Scientist: A phenylalanine near the end of the target chain stands out, with several binder side chains gathered around it. The target is the J domain of the chaperone protein DnaJ from Thermotoga sp., and the binder is a nanobody.

The target sequence is: DYYEILGVPRDATQEEIKRAYKRLVKEWHPDRHPENRKEAEQRFKEIQEAYEVLSDPQKRAMYDRFG

The starting nanobody is: EVQLVESGGGLVQPGGSLTLSCAASGFSYSDDLMAWYRQAPGKKRELVAAISNAGNTAYMDSVKGRFTISRDNAKNSVYLQMNSLRAEDTAVYYCARIDYKFFRASSWGQGTLVTVSS

This is the structural model for those sequences.
């Protein structure tokens, strides 16, 4: 669930989604996790994928209806 | 090779109706979303309506109650019934095949022009 990946509620505003994304990409950047780089890269990718959908109002509407 | 062909566009007066059709070939779209988008001159292409294989639908707010999307899987076709047309509905309408993971358009048709004018 993309909302769970970003740690935001389903009714989050676009501003809240952007703020959560910015925080999470800084936290999970692979360079910050040299001992767990592979796991961090996976988490980082999941965060980016969730943001692609939830940051676009039209894609988010489709996700909420069909996802 | 995937091909989507839109038809049914034309000139119509405000308050009028049109039916757009989208014929698909080169794939079975049983698992994908199908959607209508539109693009007015100088504006971004915007989602109008979408329909799943199971027939579940979604509409942009400005067209709810006026437009109806439907599909005929046996004919590999998707339709958009447009009623109570307004000048702001003037645009090129595109049929699109949408993946449901990222909701990206993977295939587009050539578009059909709808003009709503007196």
């Amino acid at each position: 669930d993309y909302y769970e990946i970003l740690g935001v509620p389903r009714d989050a505003t676009q501003e809240e989604i952007k703020r959560a994304y910015k925080r999470l990409v800084k936290e999970w950047h692979p360079d910050r996790h040299p001992e767990n780089r592979k796991e961090a890269e996976q988490r980082f990718k999941e965060i980016q994928e969730a943001y692609e959908v939830l940051s676009d109002p039209q894609k988010r509407a489709m996700y909420d209806r069909f996802g | 090779e995937v091909q989507l062909v839109e038809s049914g566009g034309g000139l119509v007066q405000p308050g009028g109706s049109l039916t757009l059709s989208c014929a698909a070939s080169g794939f079975s779209y049983s698992d994908d979303l199908m959607a209508w988008y539109r693009q007015a001159p100088g504006k971004k292409r915007e989602l109008v309506a979408a329909i799943s294989n199971a027939g579940n639908t979604a509409y942009m707010d400005s067209v709810k109650g006026r437009f109806t999307i439907s599909r005929d899987n046996a004919k590999n076709s998707v339709y958009l019934q447009m009623n109570s047309l307004r000048a702001e509905d003037t645009a090129v309408y595109y049929c699109a095949r949408i993946d449901y993971k990222f909701f990206r358009a993977s295939s587009w048709g050539q578009g059909t022009l709808v003009t709503v004018s007196s």

Colleague: That is the target's F66, on a mostly helical surface. Numbering runs sequentially along each chain, with no antibody scheme. All the structures and binding outcomes we discuss are computed, not measured.

Scientist: Does K to W at position 101, in the binder's CDR3, reduce its affinity for the target?

Colleague: Yes, it reduces the predicted affinity. K101 makes a backbone hydrogen bond to the target's Y2, and with tryptophan no reliable bound arrangement emerges. A backbone bond needs no particular side chain, so the bulky ring may fit badly where a flexible, positive chain is accepted.

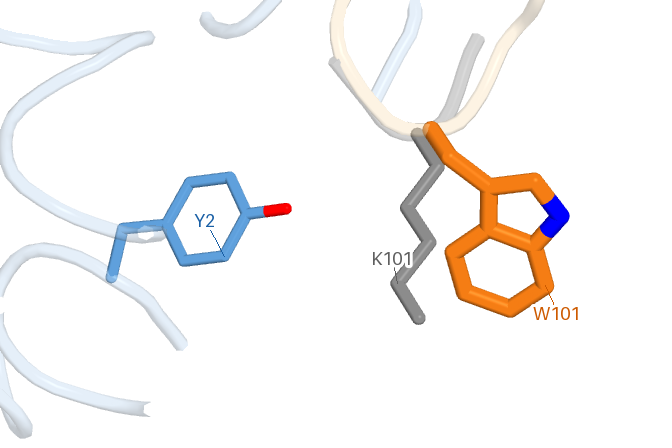
K to W at binder position 101, with the old side chain in gray, the new one in orange and the target's Y2 in blue. Only one of the repeated predictions is pictured each time, with dashes for its possible hydrogen bonds; a bond that most other predictions lack is treated as absent in the text.

Scientist: Is the variant with S to T at position 28 worse at binding than the running best?

Colleague: No, they're predicted to be comparable. Neither residue keeps a stable contact with the target from this CDR1 position. Elsewhere, the binder's Y100 comes to rest against the target's F66, without evident benefit. The starting design remains the running best.

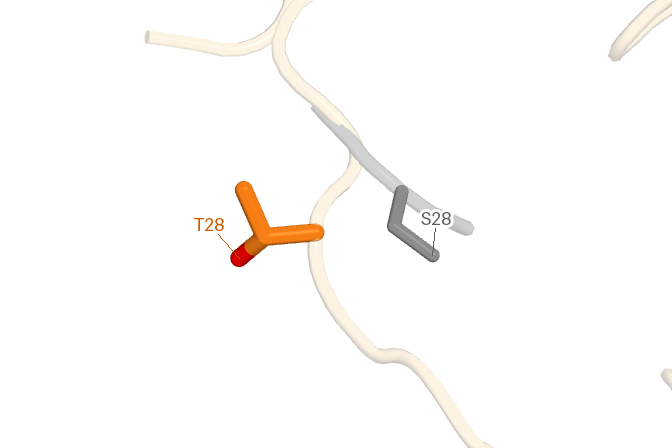
S to T at binder position 28, with no target residue near enough to draw.

Scientist: Would ordering T to A at position 57 give me a better binder than I have now?

Colleague: No, the prediction is an equivalent binder, so T57 stays. Both versions of this CDR2 residue make a backbone hydrogen bond to the target's R65, which suggests that threonine's hydroxyl and branching add little.

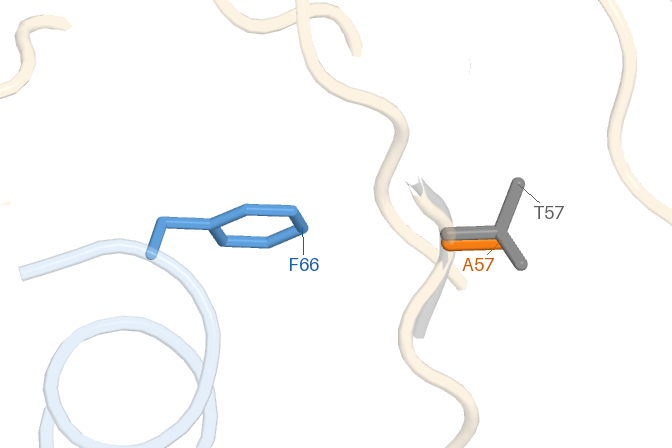
T to A at binder position 57, beside the target's F66.

Scientist: Might the variant with L to R at position 33 be expected to bind more poorly?

Colleague: Yes, far poorer binding is expected. L33, in CDR1, lies against the target's F66, while the arginine variant cannot be placed on the target with confidence. Leucine offers the ring a compact, nonpolar surface, which a long, charged side chain probably disrupts.

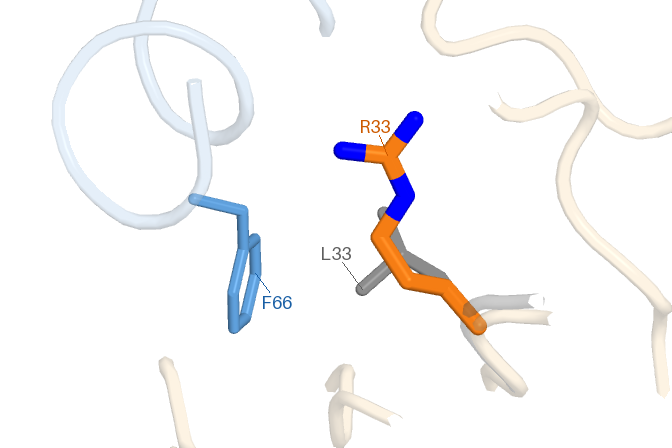
L to R at binder position 33, overlaid on the earlier design's pose near the target's F66.

Scientist: Does F to M at position 103 reduce affinity?

Colleague: Yes, the modelled affinity falls. From CDR3, F103 nestles among the target's V53, K59, M62 and Y63. Methionine keeps the other contacts but loses V53. Being hydrophobic seems insufficient here, as a broad, rigid ring likely fills the space better than a thin, flexible chain.

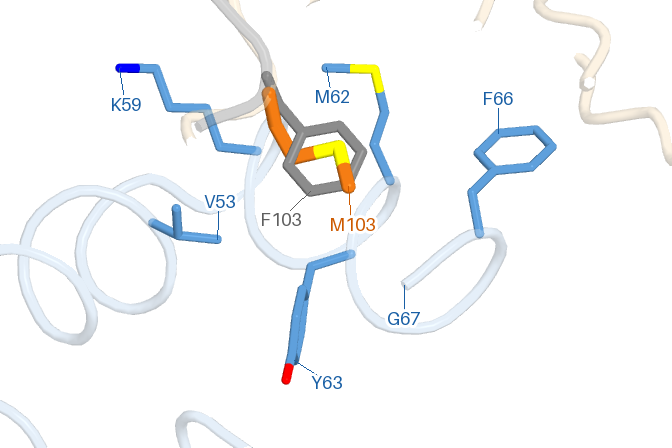
F to M at binder position 103, with target residues including V53, K59, M62 and Y63.

Scientist: Is the variant with R to N at position 104 worse than the running best?

Colleague: No, their computed binding is comparable, and R104 stays. This CDR3 arginine forms a salt bridge with the target's E52 but also sits near the positive charge of its K59. Asparagine hydrogen bonds to K59 instead. Losing an attraction and a repulsion together may roughly cancel.

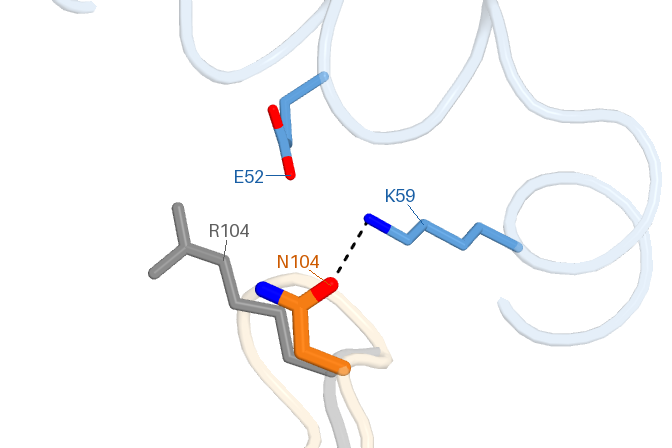
R to N at binder position 104, with the target's E52 and K59.

Scientist: Would ordering F to L at position 102 give me a better binder?

Colleague: Yes, a better binder is predicted. F102, in CDR3, rests against the target's E49 and E52. Leucine keeps those contacts and also reaches V53. Its smaller, branched shape may settle more closely against that valine and the carbon stems of the glutamates. This variant becomes the running best, and L102 is carried forward.

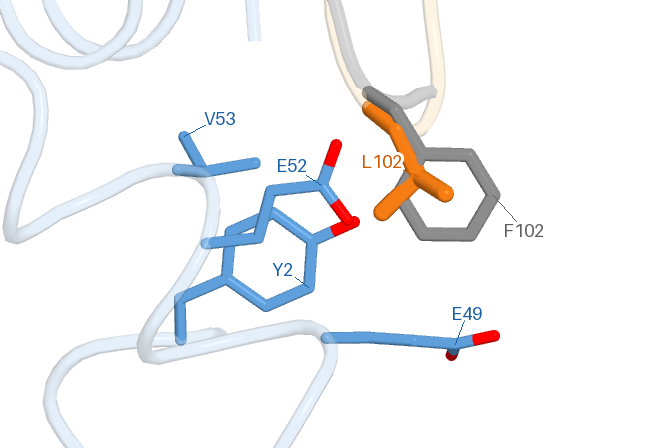
F to L at binder position 102, with the target's Y2, E49, E52 and V53.

Scientist: With L102 in place, might T to A at position 57 be expected to weaken binding?

Colleague: No, predicted binding is again similar. The backbone hydrogen bond to the target's R65 survives as before, so the change in CDR3 reveals no new preference here. T57 is retained.

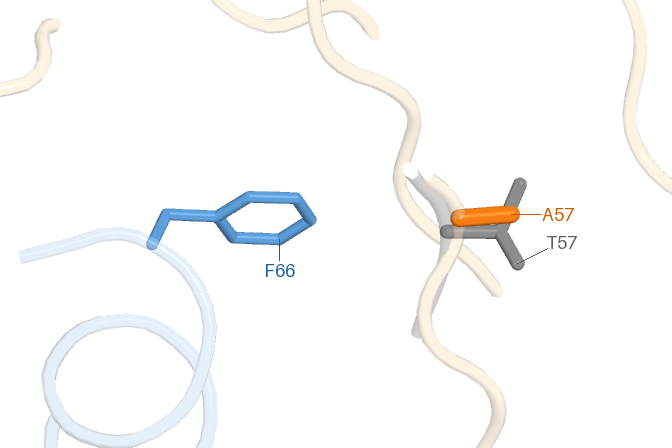
T to A at binder position 57, shown with the target's F66.

Scientist: Does L to K at position 102 reduce affinity?

Colleague: Yes, it sharply reduces the predicted affinity. Lysine might look attractive beside the target's E49 and E52, but it only leans against E52, forms no salt bridge, and loses leucine's contacts with E49 and V53. This spot appears to reward nonpolar packing despite its acidic neighbours.

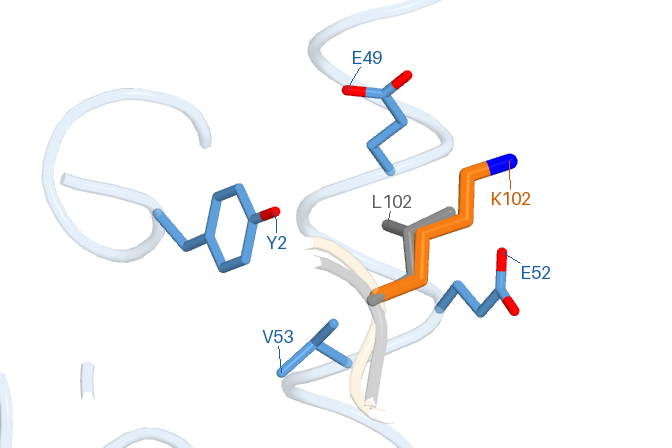
L to K at binder position 102, with the target's Y2, E49, E52 and V53.

Scientist: Is the variant with F to K at position 103 worse at binding than the running best?

Colleague: Yes, it is predicted to be far worse, and no convincing complex emerges. Lysine removes the ring that sits among the target's V53, K59, M62 and Y63. In the same pose it would put a positive charge into largely nonpolar surroundings near K59, which is probably costly.

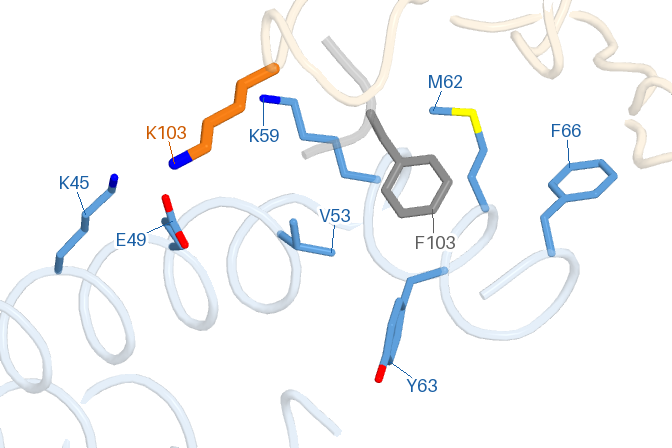
F to K at binder position 103, overlaid on the earlier design's pose with target residues including V53, K59, M62 and Y63.

Scientist: Would ordering K to R at position 101 give me a better binder?

Colleague: No, an equivalent one is expected, so K101 stays. In the running best, lysine has a salt bridge with the target's E49 as well as the backbone hydrogen bond to Y2. Arginine preserves both, so either long, positive side chain seems to serve where tryptophan does not.

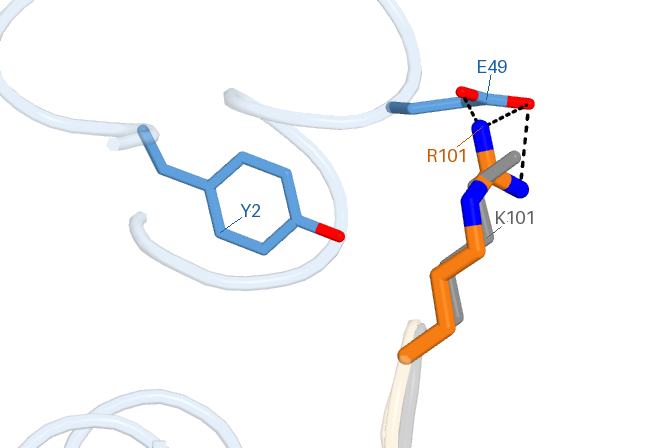
K to R at binder position 101, with the target's Y2 and E49.

Scientist: Might the variant with L to Q at position 102 bind more poorly?

Colleague: Yes, much poorer binding is expected. Where leucine sits against the target's E49, E52 and V53, glutamine merely grazes them, along with Y2 and K59. Since glutamine is neutral, charge alone is unlikely to explain the lysine result. The shared problem looks like the loss of a fitting hydrophobic surface.

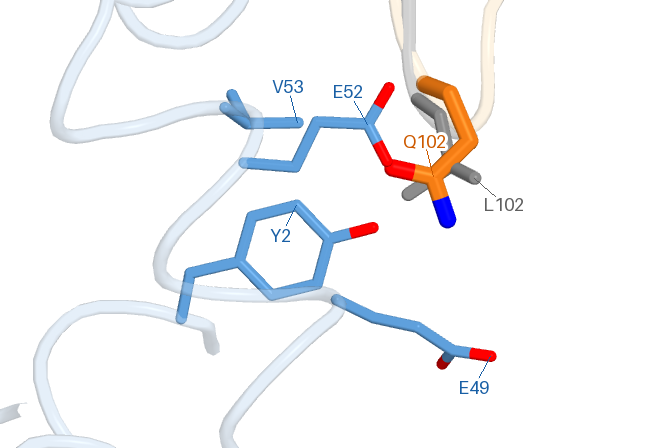
L to Q at binder position 102, with the target's Y2, E49, E52 and V53.

Scientist: Does F to Y at position 103 reduce affinity?

Colleague: No, it leaves the predicted affinity about as it is. Tyrosine meets the target's V53, K59, M62 and Y63 just as phenylalanine does, supporting the idea that the aromatic ring is what matters. The added hydroxyl brings no clear gain, and F103 stays.

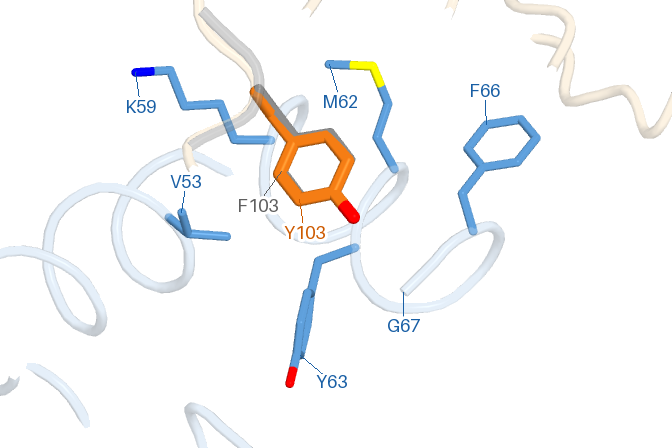
F to Y at binder position 103, with target residues including V53, K59, M62 and Y63.

Scientist: Is the variant with R to H at position 104 worse than the running best?

Colleague: Yes, its modelled binding is worse. Histidine hydrogen bonds to the target's E52 and K59 and lies against E52, but the salt bridge is gone. Asparagine also gives up that bridge, without a penalty in the earlier design, so the contacts don't explain this drop.

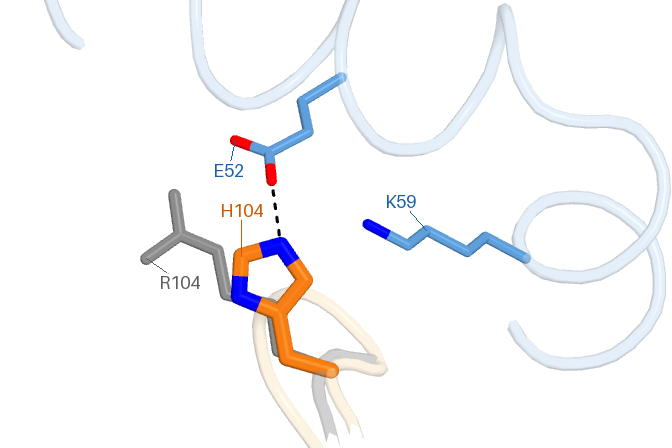
R to H at binder position 104, with the target's E52 and K59.

Scientist: Would ordering A to L at position 58 give me a better binder than I have now?

Colleague: Yes, it is predicted to bind better. In the running best, this CDR2 alanine touches only the target's F66. Leucine extends across A61, M62, R65 and F66, plausibly covering nonpolar helix surface that a methyl group leaves open. L58 joins L102 in the new running best.

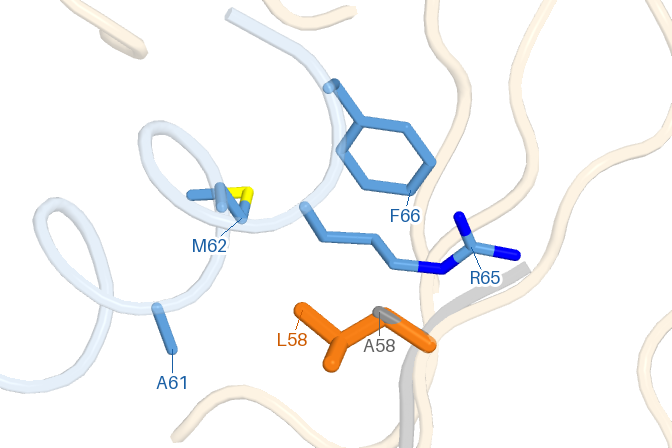
A to L at binder position 58, with the target's A61, M62, R65 and F66.

Scientist: Might the variant with S to D at position 52 be expected to bind more poorly?

Colleague: No, similar binding is expected, and S52 is kept. Both residues touch the target's F66 from CDR2. The tolerance for a charge suggests that this position stays partly exposed to water.

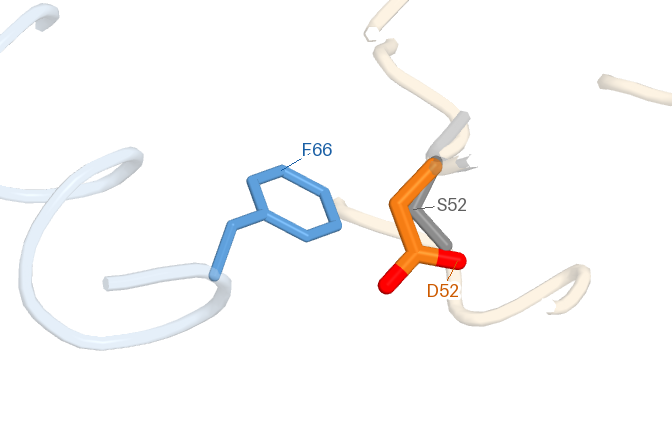
S to D at binder position 52, with the target's F66.

Scientist: Which design comes out best overall?

Colleague: The one combining two mutations, F to L at position 102 and A to L at position 58. It is predicted to bind far better than the starting nanobody, and its interface is modelled with confidence.

Its sequence is: EVQLVESGGGLVQPGGSLTLSCAASGFSYSDDLMAWYRQAPGKKRELVAAISNAGNTLYMDSVKGRFTISRDNAKNSVYLQMNSLRAEDTAVYYCARIDYKLFRASSWGQGTLVTVSS

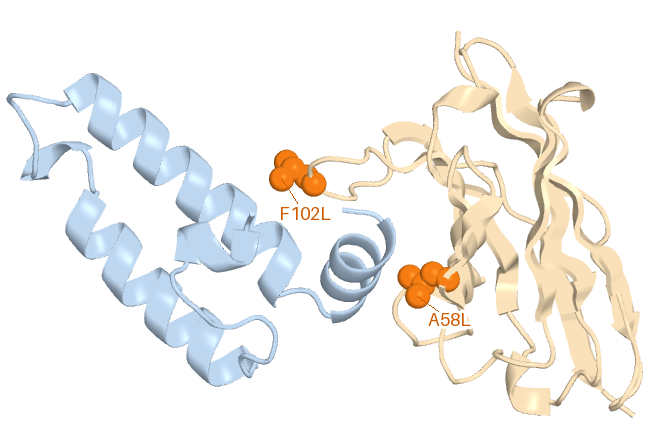
The whole final complex, with the target in pale blue, the binder in pale orange and the side chains that differ from the start as orange spheres.

Scientist: So what does this target want from a binder?

Colleague: The predictions favor close, nonpolar cover over the target's V53, M62 and F66. In the final design, the binder's L33, A50, S52, L58 and Y100 surround F66, while L58, I98, F103 and the framework residue L47 meet M62. Backbone hydrogen bonds link the binder's L47, T57 and K101 to the target's Q58, R65 and Y2, respectively.

For binder side chains, they favor leucine at 33, 58 and 102, the last resting on the target's E49 and V53 in the final complex. Position 103 does best with an aromatic ring, F or Y, and position 101 with K or R to pair with the target's E49. Position 104 accepts R or N, and the small changes at 28, 52 and 57 make little difference.

They argue against arginine at 33, tryptophan at 101, lysine or glutamine at 102, methionine or lysine at 103, and histidine at 104. The largest predicted losses all come from replacing a hydrophobic contact residue with a charged or polar one, even where nearby target charges seem to invite it.